Scientist: The target is a cupin domain-containing protein from Burkholderia, numbered sequentially, as is the binder: MTENSIPTTKPSDIFDLKTGIFNLLPKSGVVKVVNELPHEKNPIHFHENEETLLILEGSLKLYWQDQESELFVEAHPGEKIFLPKGIPHYSEAGDSGCFYLITDRFVE
The binder is a nanobody, and its starting sequence is: EVQLQASGGGLVQAGGSLRLSCAASRSIRSFNFIGWYRQAPGKQRELVASILGDGSTMYPDSVKGRFAISRDNAENTVYLQMNSLKPEDTAVYYCNTWQAGGNTFWGQGTQVTVSS
Everything said here about structure and affinity is what a prediction model expects, not a measurement, and real binding may differ.

Scientist: The first trial makes two changes, Phe33Tyr in CDR1 and Asn96Arg in CDR3. Phe33 packs against the target's Ile44 and Pro88, and Asn96 hydrogen-bonds to the target's Gln65. In which direction do they shift affinity for the target?

Colleague: Downward; the model expects weaker affinity than the start, which stays the running best. Neither new side chain settles into a reliable position. Perhaps Arg96, larger and charged, fits poorly where a small polar group met Gln65, but the pair can't be separated.

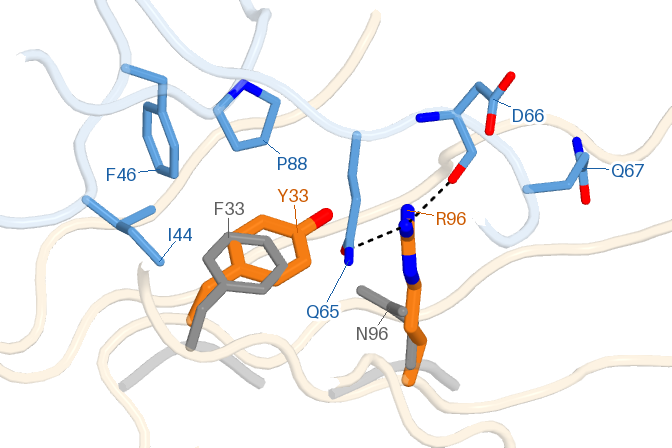
Close-up of Phe33Tyr and Asn96Arg, with the old side chains in gray, the new ones in orange and the target's residues, including Ile44, Gln65 and Pro88, in blue. In every panel, a dashed line is a polar contact in that particular model; only those that persist from model to model count as bonds in the text.

Scientist: The next trial also starts from the original design, with two CDR3 changes, Gln99Lys and Thr104Asn. Gln99 only grazes the target's Glu70, while Thr104 hydrogen-bonds to Gln65 and packs on Glu68. Is binding gained or reduced?

Colleague: Gained, by prediction, so both changes carry forward. Lys99 still only grazes Glu70. Asn104 now packs on Gln65, and its side chain hydrogen-bonds to the backbone of the target's Gln67. A positive lysine near a negative glutamate may help too, though the trial doesn't show which change matters.

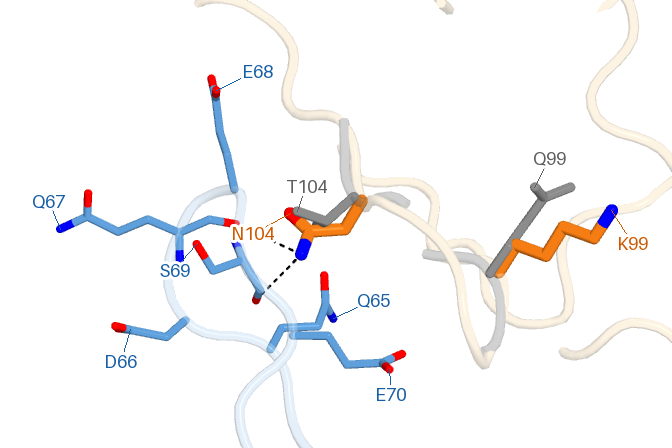
Close-up of Thr104Asn and Gln99Lys, with the target's Gln65, Gln67, Glu68 and Glu70 among the residues drawn.

Scientist: Now three neighbors in CDR3 change: Gly102Tyr, Asn103Gln and Asn104Glu. Gly102 brushes Glu70, Asn103 has no lasting contact, and Asn104 has the Gln65 and Gln67 contacts just described. Would this be an affinity-maturing change?

Colleague: No, it is predicted to erode affinity severely, so the running best stays. The model can't place any of the three with confidence. One likely problem is charge: Glu104 brings a negative group to a stretch of target that already holds Glu68 and Glu70.

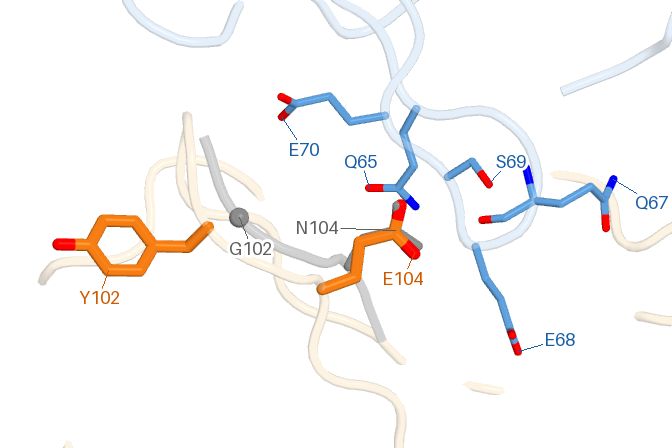
Close-up of Asn104Glu and Gly102Tyr, with the target's Gln65, Gln67, Glu68 and Glu70 among the residues drawn.

Scientist: Take Phe33Asn in CDR1, Tyr59Leu in CDR2 and Asn103Phe in CDR3 together. Phe33 sits on the target's Ile44 and Pro88, Tyr59 lightly touches Phe46 and Glu48, and Asn103 still contacts nothing steadily. Which way does affinity go?

Colleague: Downward, and by a large margin in the predictions; none of the three is kept. The new side chains have no dependable placement. Asn33 is polar and smaller, so it probably can't replace the greasy aromatic surface that Phe33 offers Ile44 and Pro88. The other two changes may contribute.

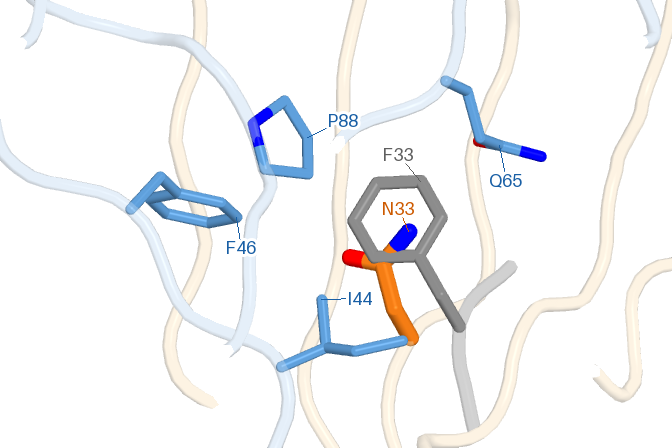
Close-up of Phe33Asn, with the target's Ile44, Phe46, Gln65 and Pro88 drawn.

Scientist: The next trial combines Met58Gln in CDR2 with Asn103Arg and Asn104Gly in CDR3. Met58 packs on the target's Phe46, Asn103 is idle, and Asn104 packs on Gln65 and bonds to the backbone of Gln67. Is binding gained or reduced?

Colleague: Gained, the model predicts, and all three changes carry forward. Gln58 still packs on Phe46 and its side chain adds a hydrogen bond to that residue's backbone. Arg103 forms a salt bridge with Glu68, and Gly104 pairs backbone to backbone with Glu68. Nearby, the binder's Pro60 now packs on Phe46 and Asp61 on Glu48, while Tyr37 loses its hydrogen bond to Gln65. Arg103's opposite charge to Glu68 is a plausible help, but credit belongs to the set.

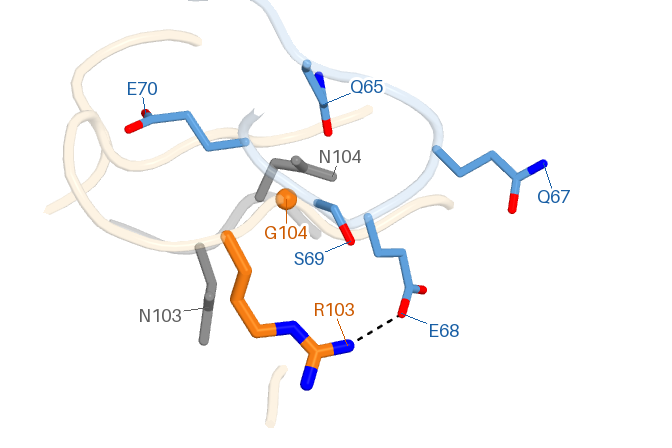
Close-up of Asn104Gly and Asn103Arg, with the target's Gln65, Gln67, Glu68 and Glu70 among the residues drawn.

Scientist: Now Gln58Ile, Thr97Gln and Gly104His. Gln58 has its new bond to the backbone of Phe46, Thr97 in CDR3 just reaches Gln65, and Gly104 has its backbone pairing with Glu68. Would this mature affinity?

Colleague: No, predicted affinity falls steeply, and the running best is unchanged. No confident placement emerges for any of the new residues. Ile58 has no polar side-chain group to keep the hydrogen bond to Phe46, which may be part of the loss.

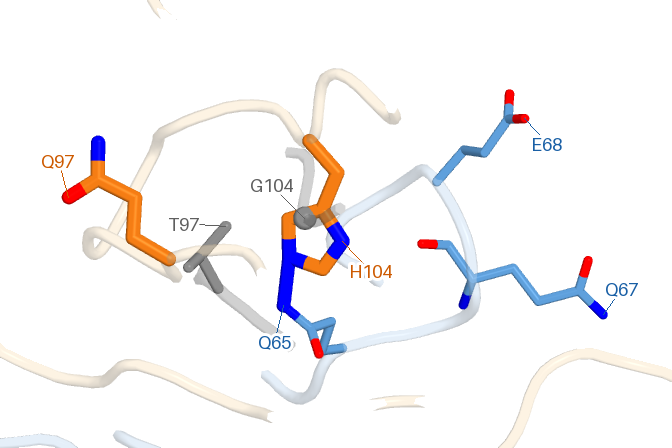
Close-up of Gly104His and Thr97Gln, with the target's Gln65, Gln67 and Glu68 drawn.

Scientist: Next come Leu52Gly in CDR2 and Lys99Leu in CDR3. Leu52 packs on the target's Ile44, and Lys99 is at the edge of Glu70. Predict the direction.

Colleague: Downward, with a large predicted loss, so neither is kept. Gly52 has no steady contact, and Leu99 still only skims Glu70. Losing Leu52's greasy side chain beside Ile44 is the clearest difference, though it seems a small one for so large a drop.

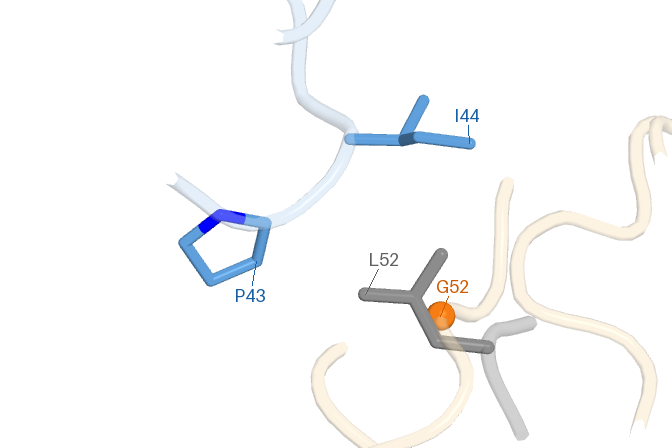
Close-up of Leu52Gly, with the target's Pro43 and Ile44 drawn.

Scientist: Consider Asn32Leu and Phe33Lys in CDR1 with Tyr59Leu in CDR2. Asn32 lightly meets Ile44, Phe33 packs on Ile44 and Pro88, and Tyr59 is at the margin of Phe46 and Glu48. Is binding gained or reduced?

Colleague: Reduced, and heavily, according to the model; the running best stands. The new side chains end up without a trustworthy position. Lys33 puts a positive charge where an aromatic ring covered Ile44 and Pro88, a likely mismatch, although three changes came at once.

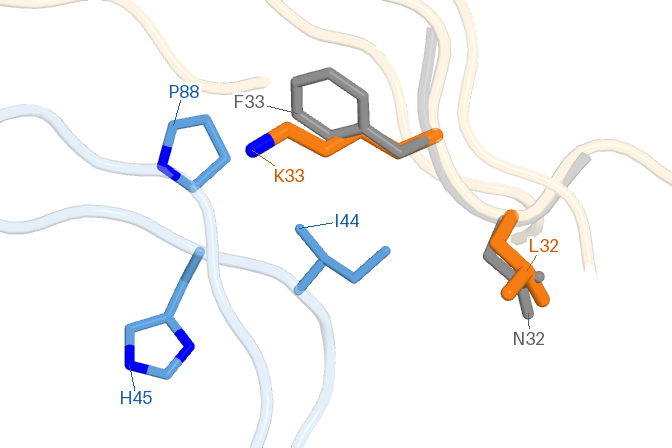
Close-up of Phe33Lys and Asn32Leu, laid onto the earlier design's pose, with the target's Ile44, His45 and Pro88 drawn.

Scientist: The next pair is Arg29Thr in CDR1 and Ala100Ile in CDR3. Arg29 has no steady contact with the target, and Ala100 packs on its Tyr90. Would this be an affinity-maturing change?

Colleague: Yes, it is predicted to mature affinity, and both changes carry forward. Ile100 packs on Ile44 as well as Tyr90, while Thr29 still touches nothing steadily. Gly101 gives up a backbone hydrogen bond to Tyr90. The larger greasy side chain at 100 probably covers more of the target's greasy surface, though Arg29Thr isn't tested alone.

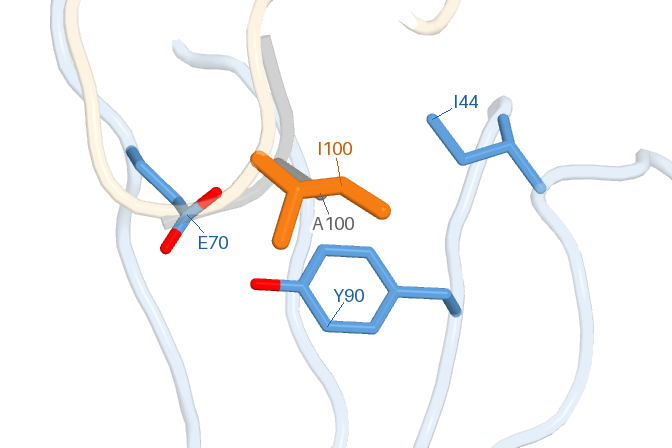
Close-up of Ala100Ile, with the target's Ile44, Glu70 and Tyr90 drawn.

Scientist: Now Trp98Thr and Lys99Tyr, both in CDR3. Trp98 packs across the target's Ile44, Tyr63, Trp64, Gln65, Glu70, Pro88, His89 and Tyr90, and hydrogen-bonds to Glu70. Lys99 barely meets Glu70. Which direction?

Colleague: Downward, by a wide predicted margin, and neither is adopted. Thr98 and Tyr99 can't be positioned with confidence. Threonine is far too small to cover what the tryptophan covers, which likely accounts for much of the loss.

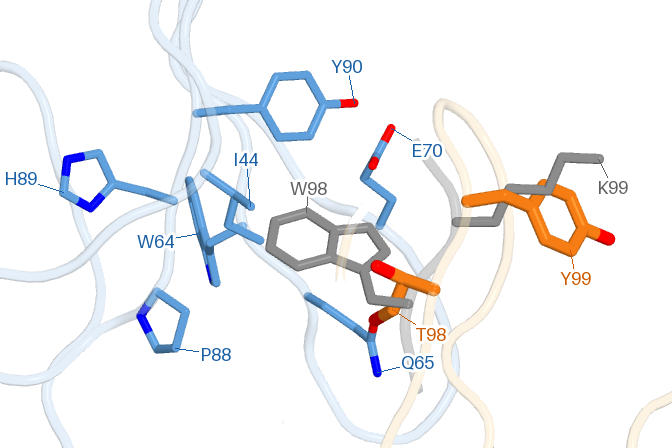
Close-up of Trp98Thr and Lys99Tyr, with the target's Ile44, Trp64, Glu70, Pro88 and Tyr90 among the residues drawn.

Scientist: What about an aromatic replacement, Trp98His, with Gln58Asn and Gly102His? Trp98 has the broad contacts just given, Gln58 packs on Phe46 and bonds to its backbone, and Gly102 lies close to Glu70 without really engaging it. Gained or reduced?

Colleague: Reduced, again by a large predicted amount, so the running best remains. The model finds no convincing placement for the new residues. Histidine is aromatic but much smaller than tryptophan, so it probably leaves surface uncovered; the changes at 58 and 102 may also hurt.

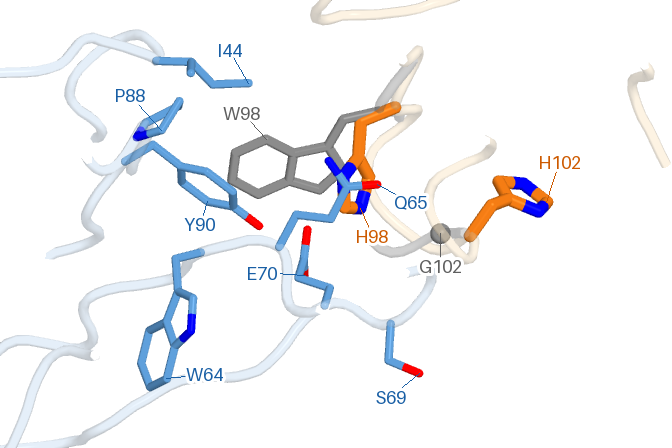
Close-up of Trp98His and Gly102His, laid onto the earlier design's pose, with the target's Ile44, Trp64, Glu70, Pro88 and Tyr90 among the residues drawn.

Scientist: Next, two CDR3 glycines change: Gly101Pro and Gly104Arg. Gly101's backbone hydrogen-bonds to Glu70, and Gly104's to the backbone of Glu68. Does this mature affinity?

Colleague: No, it is expected to erode affinity badly, and both glycines stay. Neither replacement has a well-defined position. Proline stiffens the chain and arginine adds bulk, so either could disturb a loop that binds through its backbone.

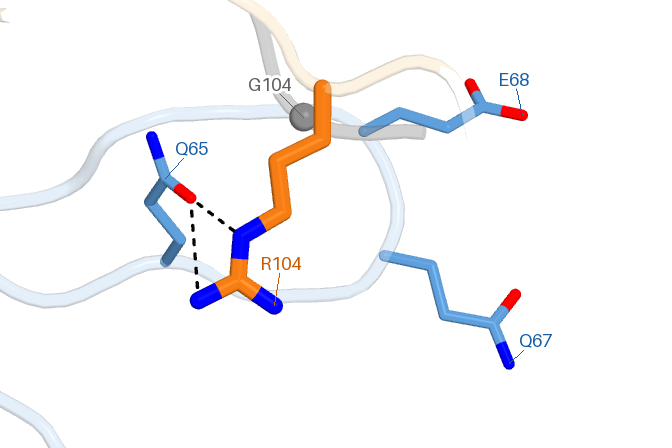
Close-up of Gly104Arg, with the target's Gln65, Gln67 and Glu68 drawn.

Scientist: Try Leu52Val, Ile100Asn and Gly102Asp. Leu52 now only skims the target's Pro43 and Ile44, Ile100 packs on Ile44 and Tyr90, and Gly102 is just within reach of Glu70. Which way?

Colleague: Downward, with a large loss predicted; nothing carries forward. Asn100 keeps Tyr90 but loses Ile44, Val52 grazes Ile44 alone, and Asp102 stays at Glu70's edge. Gly101 regains a backbone bond to Tyr90 and Arg103 packs on Glu68, yet this doesn't compensate. Polar Asn100 is probably a poorer match for Ile44 than isoleucine.

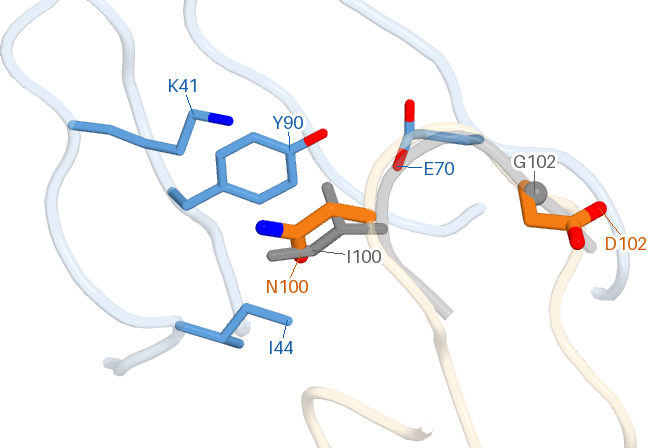
Close-up of Ile100Asn and Gly102Asp, with the target's Lys41, Ile44, Glu70 and Tyr90 drawn.

Scientist: Now Leu52Ile with Gly101Tyr. Leu52 has the same light contacts, and Gly101 has its backbone bond to Glu70. Is binding gained or reduced?

Colleague: Neither; predicted affinity is about the same, and the running best is kept. Ile52 touches what Leu52 did. Tyr101 packs on the target's Lys41, hydrogen-bonds to Glu92, and bonds through its backbone to Glu70 and Tyr90. Arg103 and Trp106 also gain contact with Glu68. The contacts don't explain why all this brings no gain.

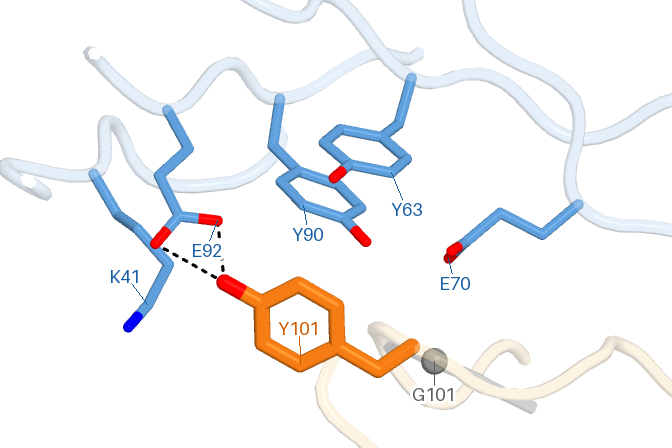
Close-up of Gly101Tyr, with the target's Lys41, Tyr63, Glu70, Tyr90 and Glu92 drawn.

Scientist: And Ile100Ser with Gly101Glu? Ile100 packs on Ile44 and Tyr90, and Gly101 again offers its backbone to Glu70. Would this mature affinity?

Colleague: No, a severe loss is predicted, and neither change is kept. Glu101 forms a salt bridge with Lys41 and keeps the backbone bond to Glu70, but Ser100 packs only on Tyr90. The small, polar serine likely gives up greasy contact that the new salt bridge doesn't repay.

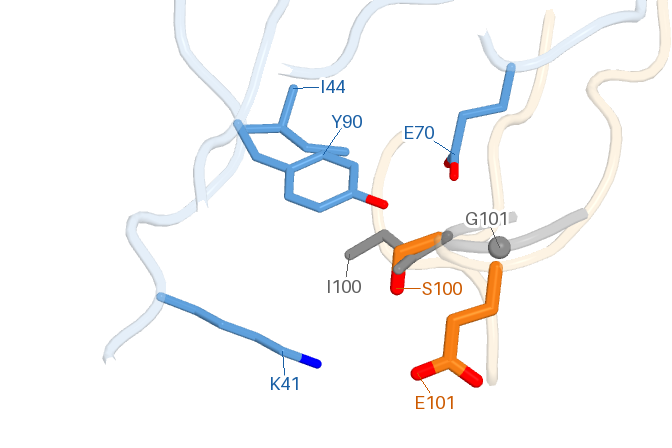
Close-up of Ile100Ser and Gly101Glu, with the target's Lys41, Ile44, Glu70 and Tyr90 drawn.

Scientist: Next are Leu52Arg, Asn96Ile and Gly101Thr. Leu52 skims Pro43 and Ile44, Asn96 hydrogen-bonds to Gln65, and Gly101 has the backbone bond to Glu70. Predict the direction.

Colleague: Downward, steeply so in the predictions, and the running best holds. None of the three can be placed reliably. Ile96 can't make a side-chain hydrogen bond to Gln65, a likely cost, but its share is unknown.

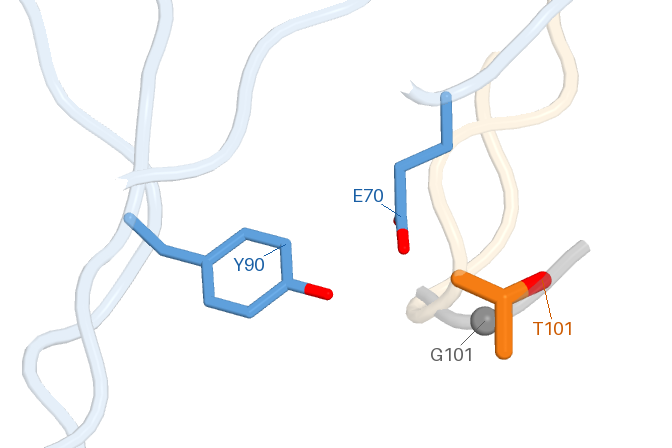
Close-up of Gly101Thr, laid onto the earlier design's pose, with the target's Glu70 and Tyr90 drawn.

Scientist: Then Gly102Pro and Phe105Leu, both in CDR3. Gly102 is marginal to Glu70, and Phe105 to Glu68. Gained or reduced?

Colleague: Reduced, with a large predicted drop, so neither is adopted. Both new residues lack a confident position. Such light contacts don't explain the size of the loss; proline's stiffness may disturb the loop.

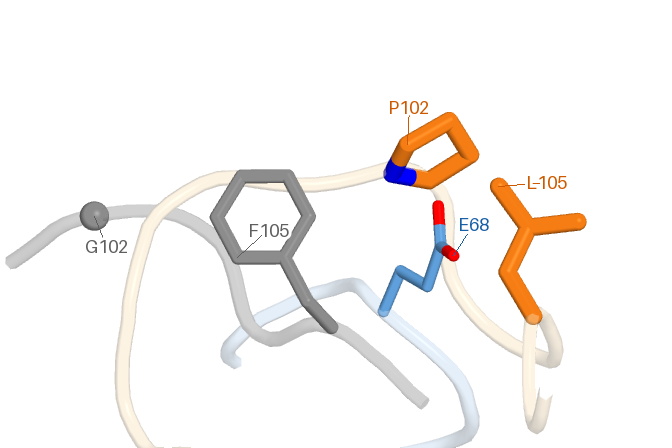
Close-up of Gly102Pro and Phe105Leu, laid onto the earlier design's pose, with the target's Glu68 drawn.

Scientist: So which design is best overall?

Colleague: The one from the Arg29Thr and Ala100Ile trial, predicted to bind far better than the start. It also carries Met58Gln, Gln99Lys, Asn103Arg and Thr104Gly, the last reached through asparagine. Its sequence is: EVQLQASGGGLVQAGGSLRLSCAASRSITSFNFIGWYRQAPGKQRELVASILGDGSTQYPDSVKGRFAISRDNAENTVYLQMNSLKPEDTAVYYCNTWKIGGRGFWGQGTQVTVSS

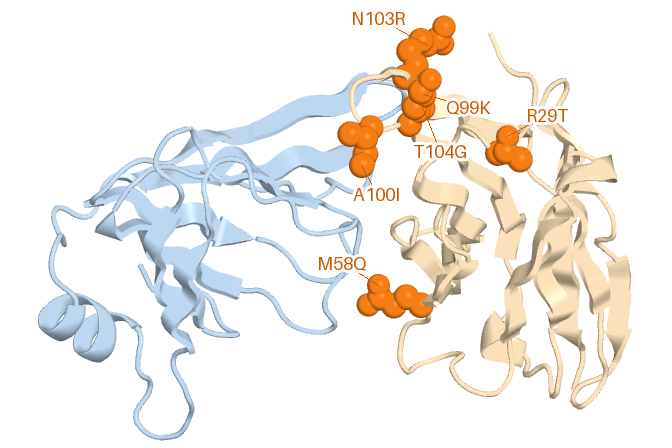
The whole final complex, with the target in pale blue, the binder in pale orange and the side chains that differ from the start as orange spheres.

Scientist: What does this target want from a binder?

Colleague: The predictions favor a large aromatic anchor at 98, where tryptophan spans the patch from Ile44 to Tyr90; threonine and histidine both came with heavy losses. Around it they favor greasy side chains: phenylalanine at 33 and isoleucine at 100, where asparagine and serine fared badly. Leucine at 52 is best kept greasy too, and isoleucine there did no evident harm.

Polar side chains suit the edges: asparagine at 96 for Gln65, and glutamine at 58 for the backbone of Phe46. Near the acidic Glu68 and Glu70, positive charge at 103 and 99 looks sensible, and added negative charge looks risky. Glycine is the safer choice at 102 and 104, since every replacement tried for either one came with a large loss. Position 101 is more forgiving: tyrosine held level, while proline, glutamate and threonine appeared in losing sets. Most changes were tested in company, so these are leanings, not isolated effects.